# Side-chain chemistry at a nanobody interface with RraB

A protein surface that mixes positive charge with exposed hydrocarbon poses a double problem: its partner must accommodate the charges while shielding the nonpolar groups from water. The site examined here, on the ribonuclease E inhibitor RraB from Alteromonadaceae, was of this kind, with lysines and arginines lying among aliphatic residues on strands, loops and a helix. All structures and binding outcomes described below were computed predictions, not measurements.

Target sequence: MVAAKLERIANSGIDISGAHEVEFEFLVNTQKLAKDLVRHFYHPDNSMRTAIKKNRSHSGYIVKLRIDSYLTIKAISENLVWLNKKAKSNFAELESWRVVLRT

Starting nanobody sequence: QVQLVESGGGLVQAGGSLRLSCAASGSTSSILEMGWYRQAPGKQREVVATSDSDGGTDYADSVKGRFTISRDNDKNTVDLQMNNLKPEDTADYYCRALAARTEDILVNYWGQGTQVTVSS

Computed backbone of the complex, before any changes:
């Protein structure tokens, strides 16, 4: 899954070397649970950037988390393991991740 | 590719109002979110307000009740109405568009910035 997704990203023609901004999305049932999850991502150096959006397609909320990560199987997989554990302990489901490019 | 053109910045007295406007051109059908960010000297760029394609909006706590973002999907514009301006609002304001390049890749596009100065 991670390797295939990284291959698709590399084949899109972008330079995947170095660190990139990566956005993770979580599904959460209530606004309170979304706010609780976001509190676990706070760091004073602003290395974890969050947003909460109402889920327009379904009931509930979407929590977005952006961090800087290398686009390697090791780096992405380590983040996914850690974030899945945080999600489960906070009644959230890690749904997806995407690369965010700057122009 | 998406190009962003900003207008509306300037000098205004505290308590006054300004309206910023940003027009997007190019591959605009891929735009998921537009918004305004600002950066004061010596500070990190911060979000001010965002508007997604489905009508959702979000605001920084420091501007809630004073600023209103509006988006016109037909014209691909996003405006920021800034009321009751304070010296703390002084910054370079940047338009941003977040677009989907693929299902796995998002792209941030930024405008050139427009200066807002609020005199006491």
């Amino acid at each position: 899954m991670v390797a295939a997704k990284l291959e698709r990203i590399a084949n899109s023609g972008i330079d995947i070397s170095g660190a990139h901004e990566v956005e993770f999305e979580f599904l959460v049932n209530t606004q309170k649970l979304a706010k609780d999850l976001v509190r676990h991502f706070y760091h004073p150096d602003n290395s974890m950037r969050t947003a909460i959006k109402k889920n327009r397609s379904h009931s509930g909320y979407i929590v977005k988390l952006r961090i800087d990560s290398y686009l390697t199987i090791k780096a992405i997989s380590e983040n996914l393991v850690w974030l899945n554990k945080k999600a489960k302990s906070n009644f959230a489901e890690l749904e997806s991740w995407r690369v965010v490019l700057r122009t | 590719q998406v190009q962003l053109v900003e207008s509306g910045g300037g000098l205004v007295q505290a308590g006054g109002s300004l309206r910023l406007s940003c027009a997007a051109s190019g591959s605009t059908s891929s735009i998921l979110e537009m918004g305004w960010y600002r950066q004061a000297p010596g500070k990190q760029r911060e979000v001010v307000a965002t508007s997604d394609s489905d009508g959702g909006t979000d605001y920084a706590d420091s501007v809630k009740g004073r600023f209103t973002i509006s988006r016109d999907n037909d014209k691909n514009t996003v405006d920021l109405q800034m009321n009751n301006l304070k010296p703390e609002d002084t910054a370079d304001y940047y338009c941003r568009a977040l677009a989907a390049r693929t299902e796995d890749i998002l792209v941030n596009y930024w405008g050139q910035g427009t200066q807002v100065t609020v005199s006491s």

Residues were numbered sequentially along each chain, without an antibody numbering scheme.

In the starting model, the nanobody's CDR3 lay along a target strand, with Asp104, Leu106 and Asn108 making backbone hydrogen bonds to the target's Val99, Leu101 and Thr103. Elsewhere, the binder's Glu33 and Thr50 engaged target Lys53. Each variant was made from, and compared with, the best design so far, termed the template.

## Tyrosine at 55, aspartate at 105

With tyrosine in place of the binder's Gly55 and aspartate in place of Ile105, the variant was expected to be a much weaker binder. It could not be placed reliably on the target. Gly55, in CDR2, had made no steady contact, whereas Ile105, in CDR3, had rested against target Ile9 and Leu101. A carboxylate would be costly to bury there, although the tyrosine may also have contributed. Neither mutation was kept.

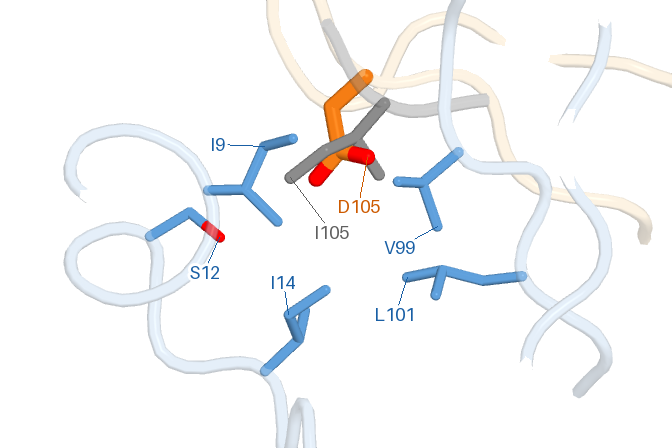
Aspartate in place of Ile105, overlaid on the template's pose near target Ile9 and Leu101, with the old side chain gray, the new one orange and target residues blue. In every panel, a dashed line is a polar contact in that particular model; the text follows the consensus of the predictions, so the two can differ.

## Serine at 52, phenylalanine at 101

Serine in place of Asp52 and phenylalanine in place of Arg101 gave a variant expected to be a comparable binder. The slight contact between binder position 52 and target Arg56 disappeared. In CDR3, Arg101 had donated a hydrogen bond to the backbone of target Ser12, which the phenyl ring only grazed. Neither interaction appeared essential, and the template stayed unchanged.

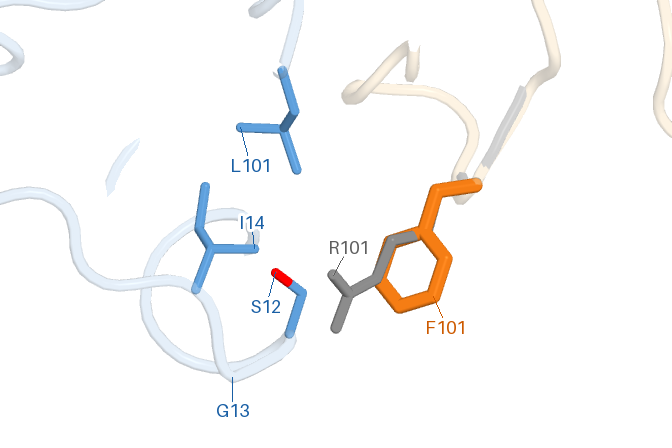
Phenylalanine in place of Arg101, near target Ser12 and Ile14.

## Proline at 101, isoleucine at 106

A weaker binder was expected from proline in place of Arg101 together with isoleucine in place of Leu106. The isoleucine preserved leucine's backbone bonds and its packing on target Arg98 and Val100, and also reached Glu23. Binder Asp58 gained a salt bridge to target Arg56, but the proline made no steady contact and Ile105 lost its packing on target Ile9. Since losing the Ser12 bond had been tolerated before, a change in loop shape was the likelier cause. The pair was discarded.

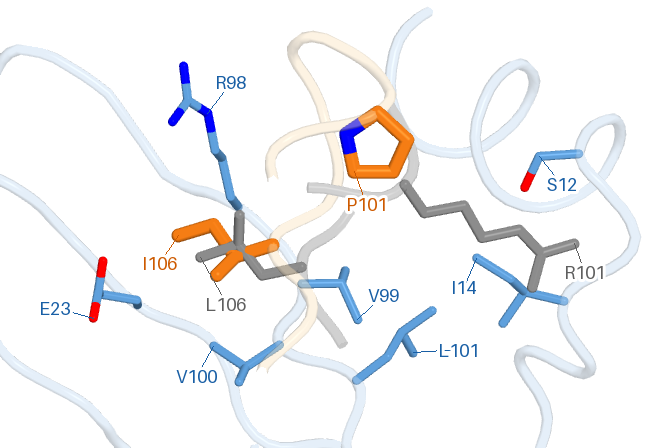
Isoleucine in place of Leu106 and proline in place of Arg101, with target Ser12, Glu23, Arg98 and Val100.

## Glycine at 54, arginine at 105

The variant carrying glycine in place of Asp54 and arginine in place of Ile105 was expected to be a far weaker binder. No dependable complex emerged, and it was dropped. Glycine removed a CDR2 side chain that had leaned on target Arg56. Arginine brought charge to a position facing target Ile9 and Leu101, plausibly the more damaging change.

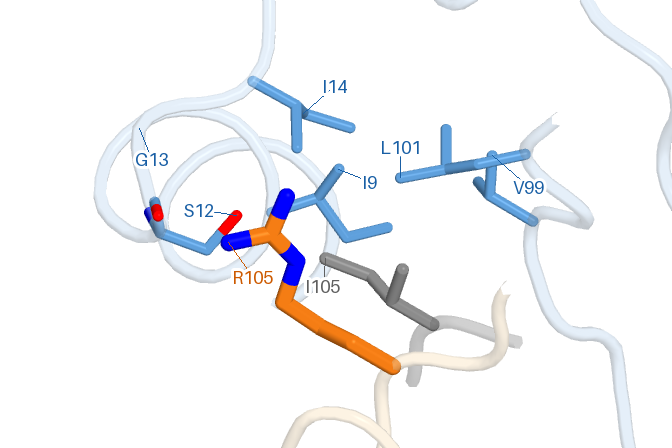
Arginine in place of Ile105, superimposed on the template's pose near target Ile9 and Leu101.

## Methionine at 55, threonine at 104

Methionine in place of Gly55, combined with threonine in place of Asp104, was also expected to yield a much weaker binder. Its position on the target was uncertain. Asp104 had packed on Lys5 and Ile9 of the target's helix and formed salt bridges with Lys5 and Arg8, which neutral threonine could not supply. Loss of the glycine remained an alternative explanation. The template was retained.

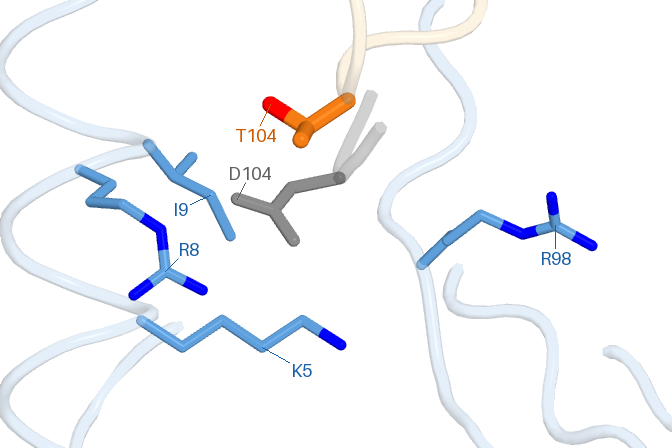
Threonine in place of Asp104, laid onto the template's pose beside target Lys5, Arg8 and Ile9.

## Alanine at 52, arginine at 105

When alanine stood in place of Asp52 and arginine in place of Ile105, a far weaker binder was expected. This variant too lacked a credible binding mode and was rejected. Asp52 had only brushed the target and had tolerated serine, so suspicion fell on position 105, where a charge probably could not replace hydrophobic packing against target Ile9 and Leu101.

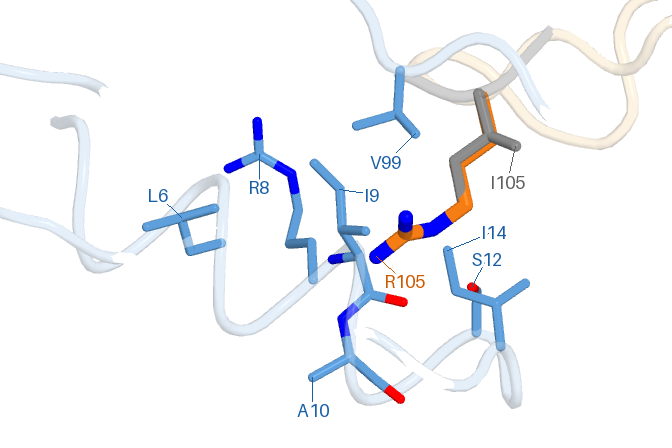
Arginine in place of Ile105, overlaid on the template's pose near target Arg8, Ile9 and Val99.

## Serine at 106, phenylalanine at 109

With serine in place of Leu106 and phenylalanine in place of Tyr109, the variant was expected to be neither a stronger nor a weaker binder. Serine gave up the packing on target Arg98 and Val100 but kept the backbone bonds to Val99 and Leu101, suggesting that the main chain mattered most here. Phenylalanine lay against target Thr103 as tyrosine had. Neither was adopted.

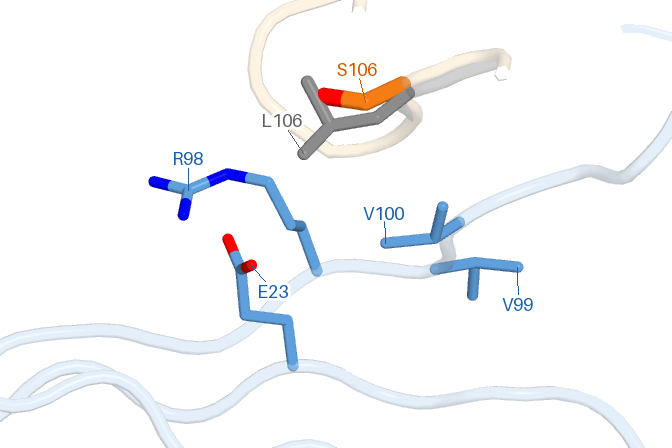
Serine in place of Leu106, beside target Arg98, Val99 and Val100.

## Glutamine at 52, asparagine at 98

Glutamine in place of Asp52 and asparagine in place of Leu98 produced a variant expected to be a weaker binder. Binder position 52 exchanged a marginal contact with target Arg56 for one with Lys53. In CDR3, Leu98 had lightly touched target Arg66 and Val100, whereas asparagine reached only Arg66. Losing nonpolar cover beside the valine may have been the cost, and the variant was set aside.

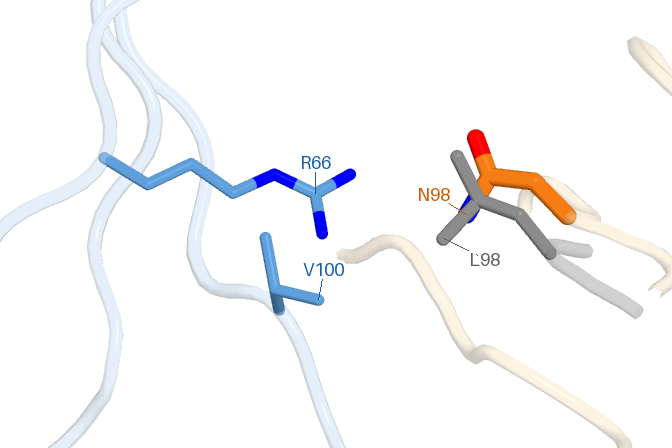
Asparagine in place of Leu98, near target Arg66 and Val100.

## Tryptophan at 103, phenylalanine at 106

A much weaker binder was expected with tryptophan in place of Glu103 and phenylalanine in place of Leu106. No trustworthy arrangement of the complex was found. The binder's Glu103 had sat loosely by target Arg8 and Arg98, so tryptophan removed a complementary charge, while either ring might have crowded the backbone pairing. These effects could not be separated, and both mutations were abandoned.

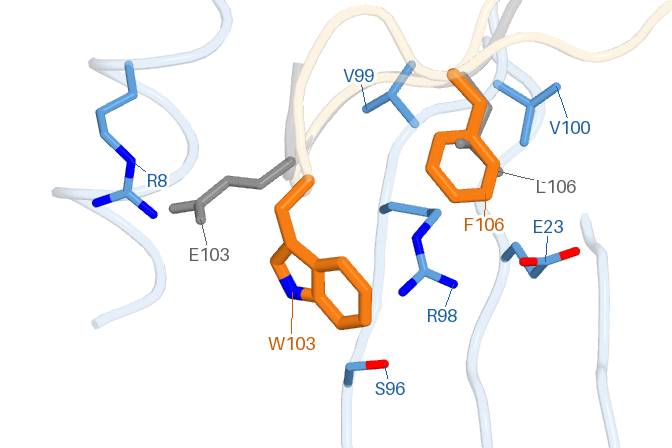
Phenylalanine in place of Leu106 and tryptophan in place of Glu103, with target Arg8, Arg98 and Val100.

## Isoleucine at 58, asparagine at 98

Isoleucine in place of Asp58, paired with asparagine in place of Leu98, was expected to make a weaker binder. Asp58, in CDR2, had skimmed target Ile52 and Lys53. The isoleucine packed on Lys53, but binder Thr50 lost its hydrogen bond to that lysine. The asparagine again missed target Val100, which strengthened the case for leucine without proving it. The template stood.

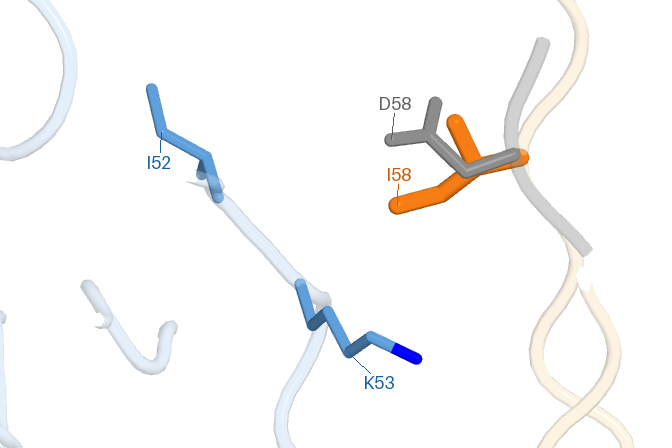
Isoleucine in place of Asp58, beside target Ile52 and Lys53.

## Serine at 55, asparagine at 101

The variant with serine in place of Gly55 and asparagine in place of Arg101 was expected to be a far weaker binder. It had no well-defined placement and was not kept. The earlier contacts explained little, since Gly55 had no steady partner and the Arg101 bond to target Ser12 had seemed dispensable. Glycine may have permitted a CDR2 backbone conformation that other residues disfavor.

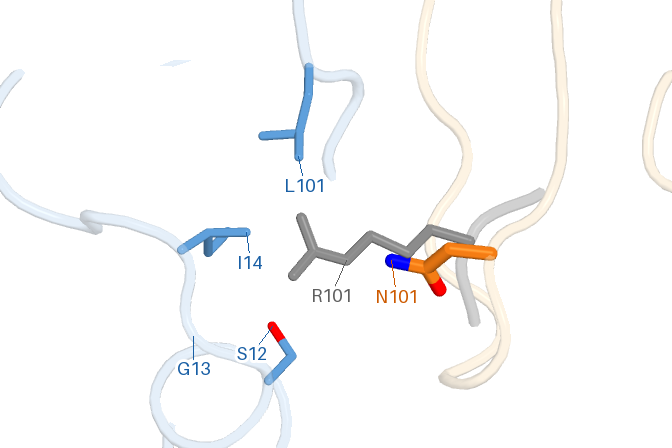
Asparagine in place of Arg101, superimposed on the template's pose near target Ser12 and Ile14.

## Glutamine at 98 and 104

Glutamine in place of both Leu98 and Asp104 gave what was expected to be a much weaker binder. The model offered no reliable complex, and the template remained. Like threonine, glutamine lacked the charge to pair with target Lys5 and Arg8. Because the asparagine variants at binder position 98 had cost less, position 104 probably bore much of the penalty.

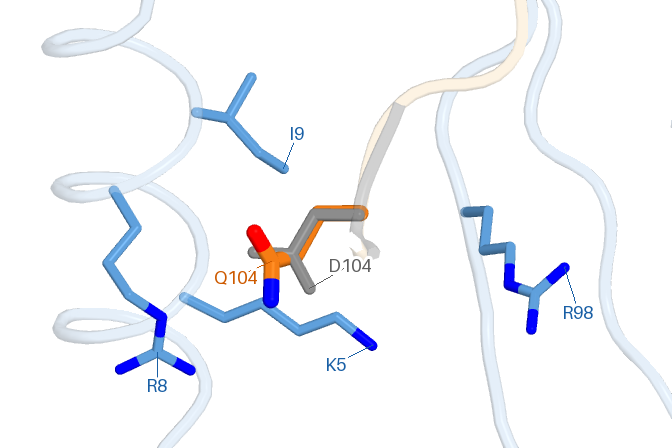
Glutamine in place of Asp104, near target Lys5, Arg8 and Ile9.

## Glutamate at 54, tryptophan at 109

A similar binder was expected from glutamate in place of Asp54 and tryptophan in place of Tyr109. The longer acid traded packing on target Arg56 for a hydrogen bond to Ser57. Tryptophan still rested on target Thr103, which apparently accepted different aromatic rings. The mutations were not carried forward.

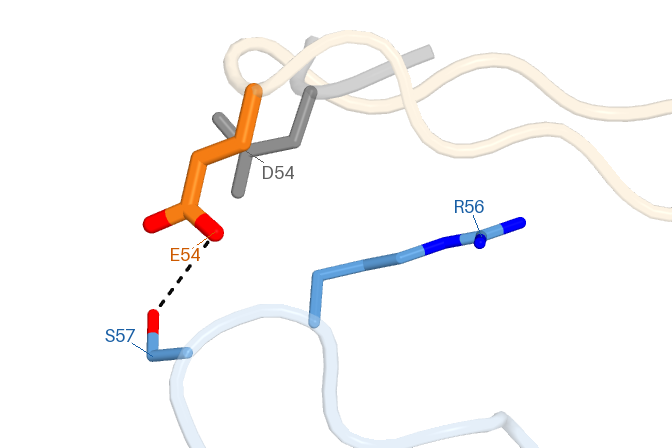
Glutamate in place of Asp54, beside target Arg56 and Ser57.

## Methionine at 106, proline at 108

With methionine in place of Leu106 and proline in place of Asn108, the variant was expected to be a stronger binder. Methionine maintained leucine's interactions and extended to target Glu23. Proline, which has no backbone NH, gave up asparagine's hydrogen bonds but packed on target Val100, Leu101 and Thr103. That nonpolar contact, perhaps with a stiffer loop, may have outweighed the loss, though neither mutation was tested alone.

Further away, binder Glu33 switched its salt bridge from target Lys53 to Arg66, and Asp58 settled against target Ala51. This variant became the template.

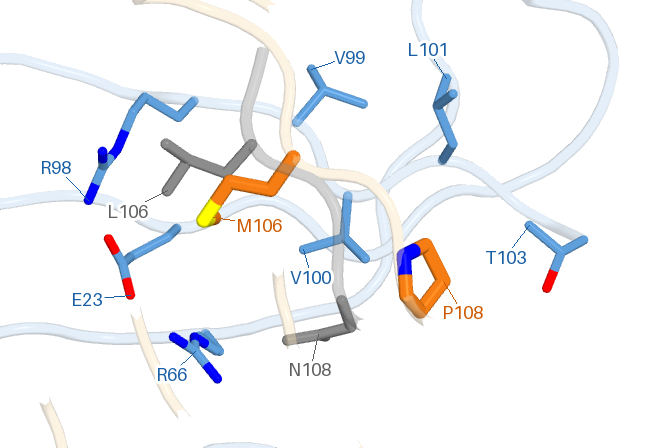
Methionine in place of Leu106 and proline in place of Asn108, along target Glu23, Arg98, Val100, Leu101 and Thr103.

## Glycine at 54, lysine at 100

Glycine in place of Asp54 and lysine in place of Ala100 were expected to give a stronger binder. The contacts did not explain this. In the new template Asp54 had formed salt bridges with target Lys53 and Arg56, whereas glycine only grazed Arg56, and binder position 100 had no steady contact before or after. The result did suggest that Arg105 had been the liability when Gly54 was first tried. Both mutations entered the template.

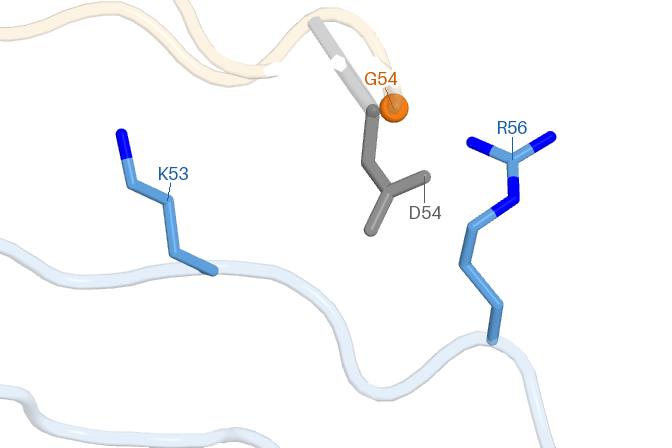
Glycine in place of Asp54, near target Lys53 and Arg56.

## Isoleucine at 52, serine at 56

The variant bearing isoleucine in place of Asp52 and serine in place of Gly56 was expected to be a stronger binder. Asp52 had by then been paired with target Lys53. Isoleucine instead packed on target Ala51, Lys53 and Lys64, presumably using the hydrocarbon stems of the lysines. Where glycine had made no steady contact, serine packed on the target's Ile52 and hydrogen-bonded to its backbone through both main chain and side chain.

Binder Glu103 also gained a backbone hydrogen bond to target Arg98, while Glu33 and Arg96 approached like charges on target Glu23 and Arg49, respectively. The benefit plausibly came from CDR2 gripping a target strand, and both mutations were retained.

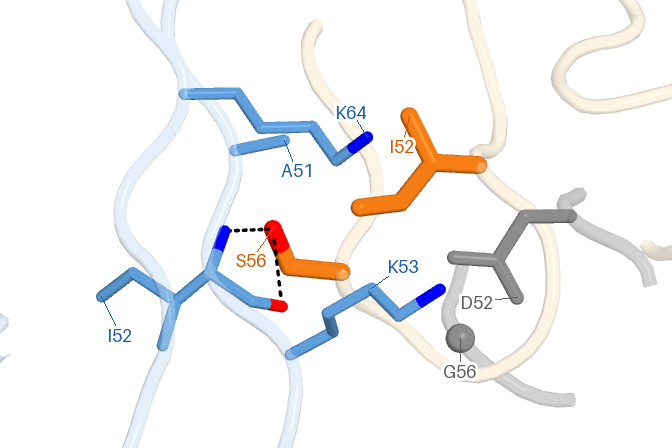
Isoleucine in place of Asp52 and serine in place of Gly56, with target Ala51, Ile52, Lys53 and Lys64.

## What the target favored

The best design overall carried Ile52, Gly54, Ser56, Lys100, Met106 and Pro108. It was expected to be a much stronger binder than the starting nanobody, and its interface was modelled with confidence.

Final sequence: QVQLVESGGGLVQAGGSLRLSCAASGSTSSILEMGWYRQAPGKQREVVATSISGGSTDYADSVKGRFTISRDNDKNTVDLQMNNLKPEDTADYYCRALAKRTEDIMVPYWGQGTQVTVSS

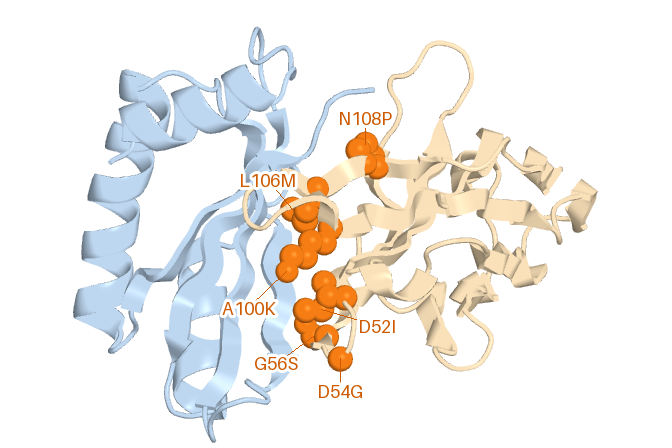
The final complex, with the target pale blue, the binder pale orange and the side chains that differ from the start as orange spheres.

The predictions favored a CDR3 whose backbone paired with target Val99 and Leu101. Along it, they favored aspartate at binder position 104 facing target Lys5, isoleucine at 105 against target Leu101, and leucine at 98 beside target Val100. Methionine at 106 with proline at 108 suited the strand's nonpolar surface. In CDR2, isoleucine at 52 with a small hydroxyl side chain at 56 complemented the target's Ala51 to Lys53 stretch, where packing and backbone bonds appeared more valuable than salt bridges.

Although mutations always came in pairs, the predictions argued against charge at binder position 105, neutral replacements at 104, amides at 98, bulky rings at 103 and 106 together, and the loss of Gly55.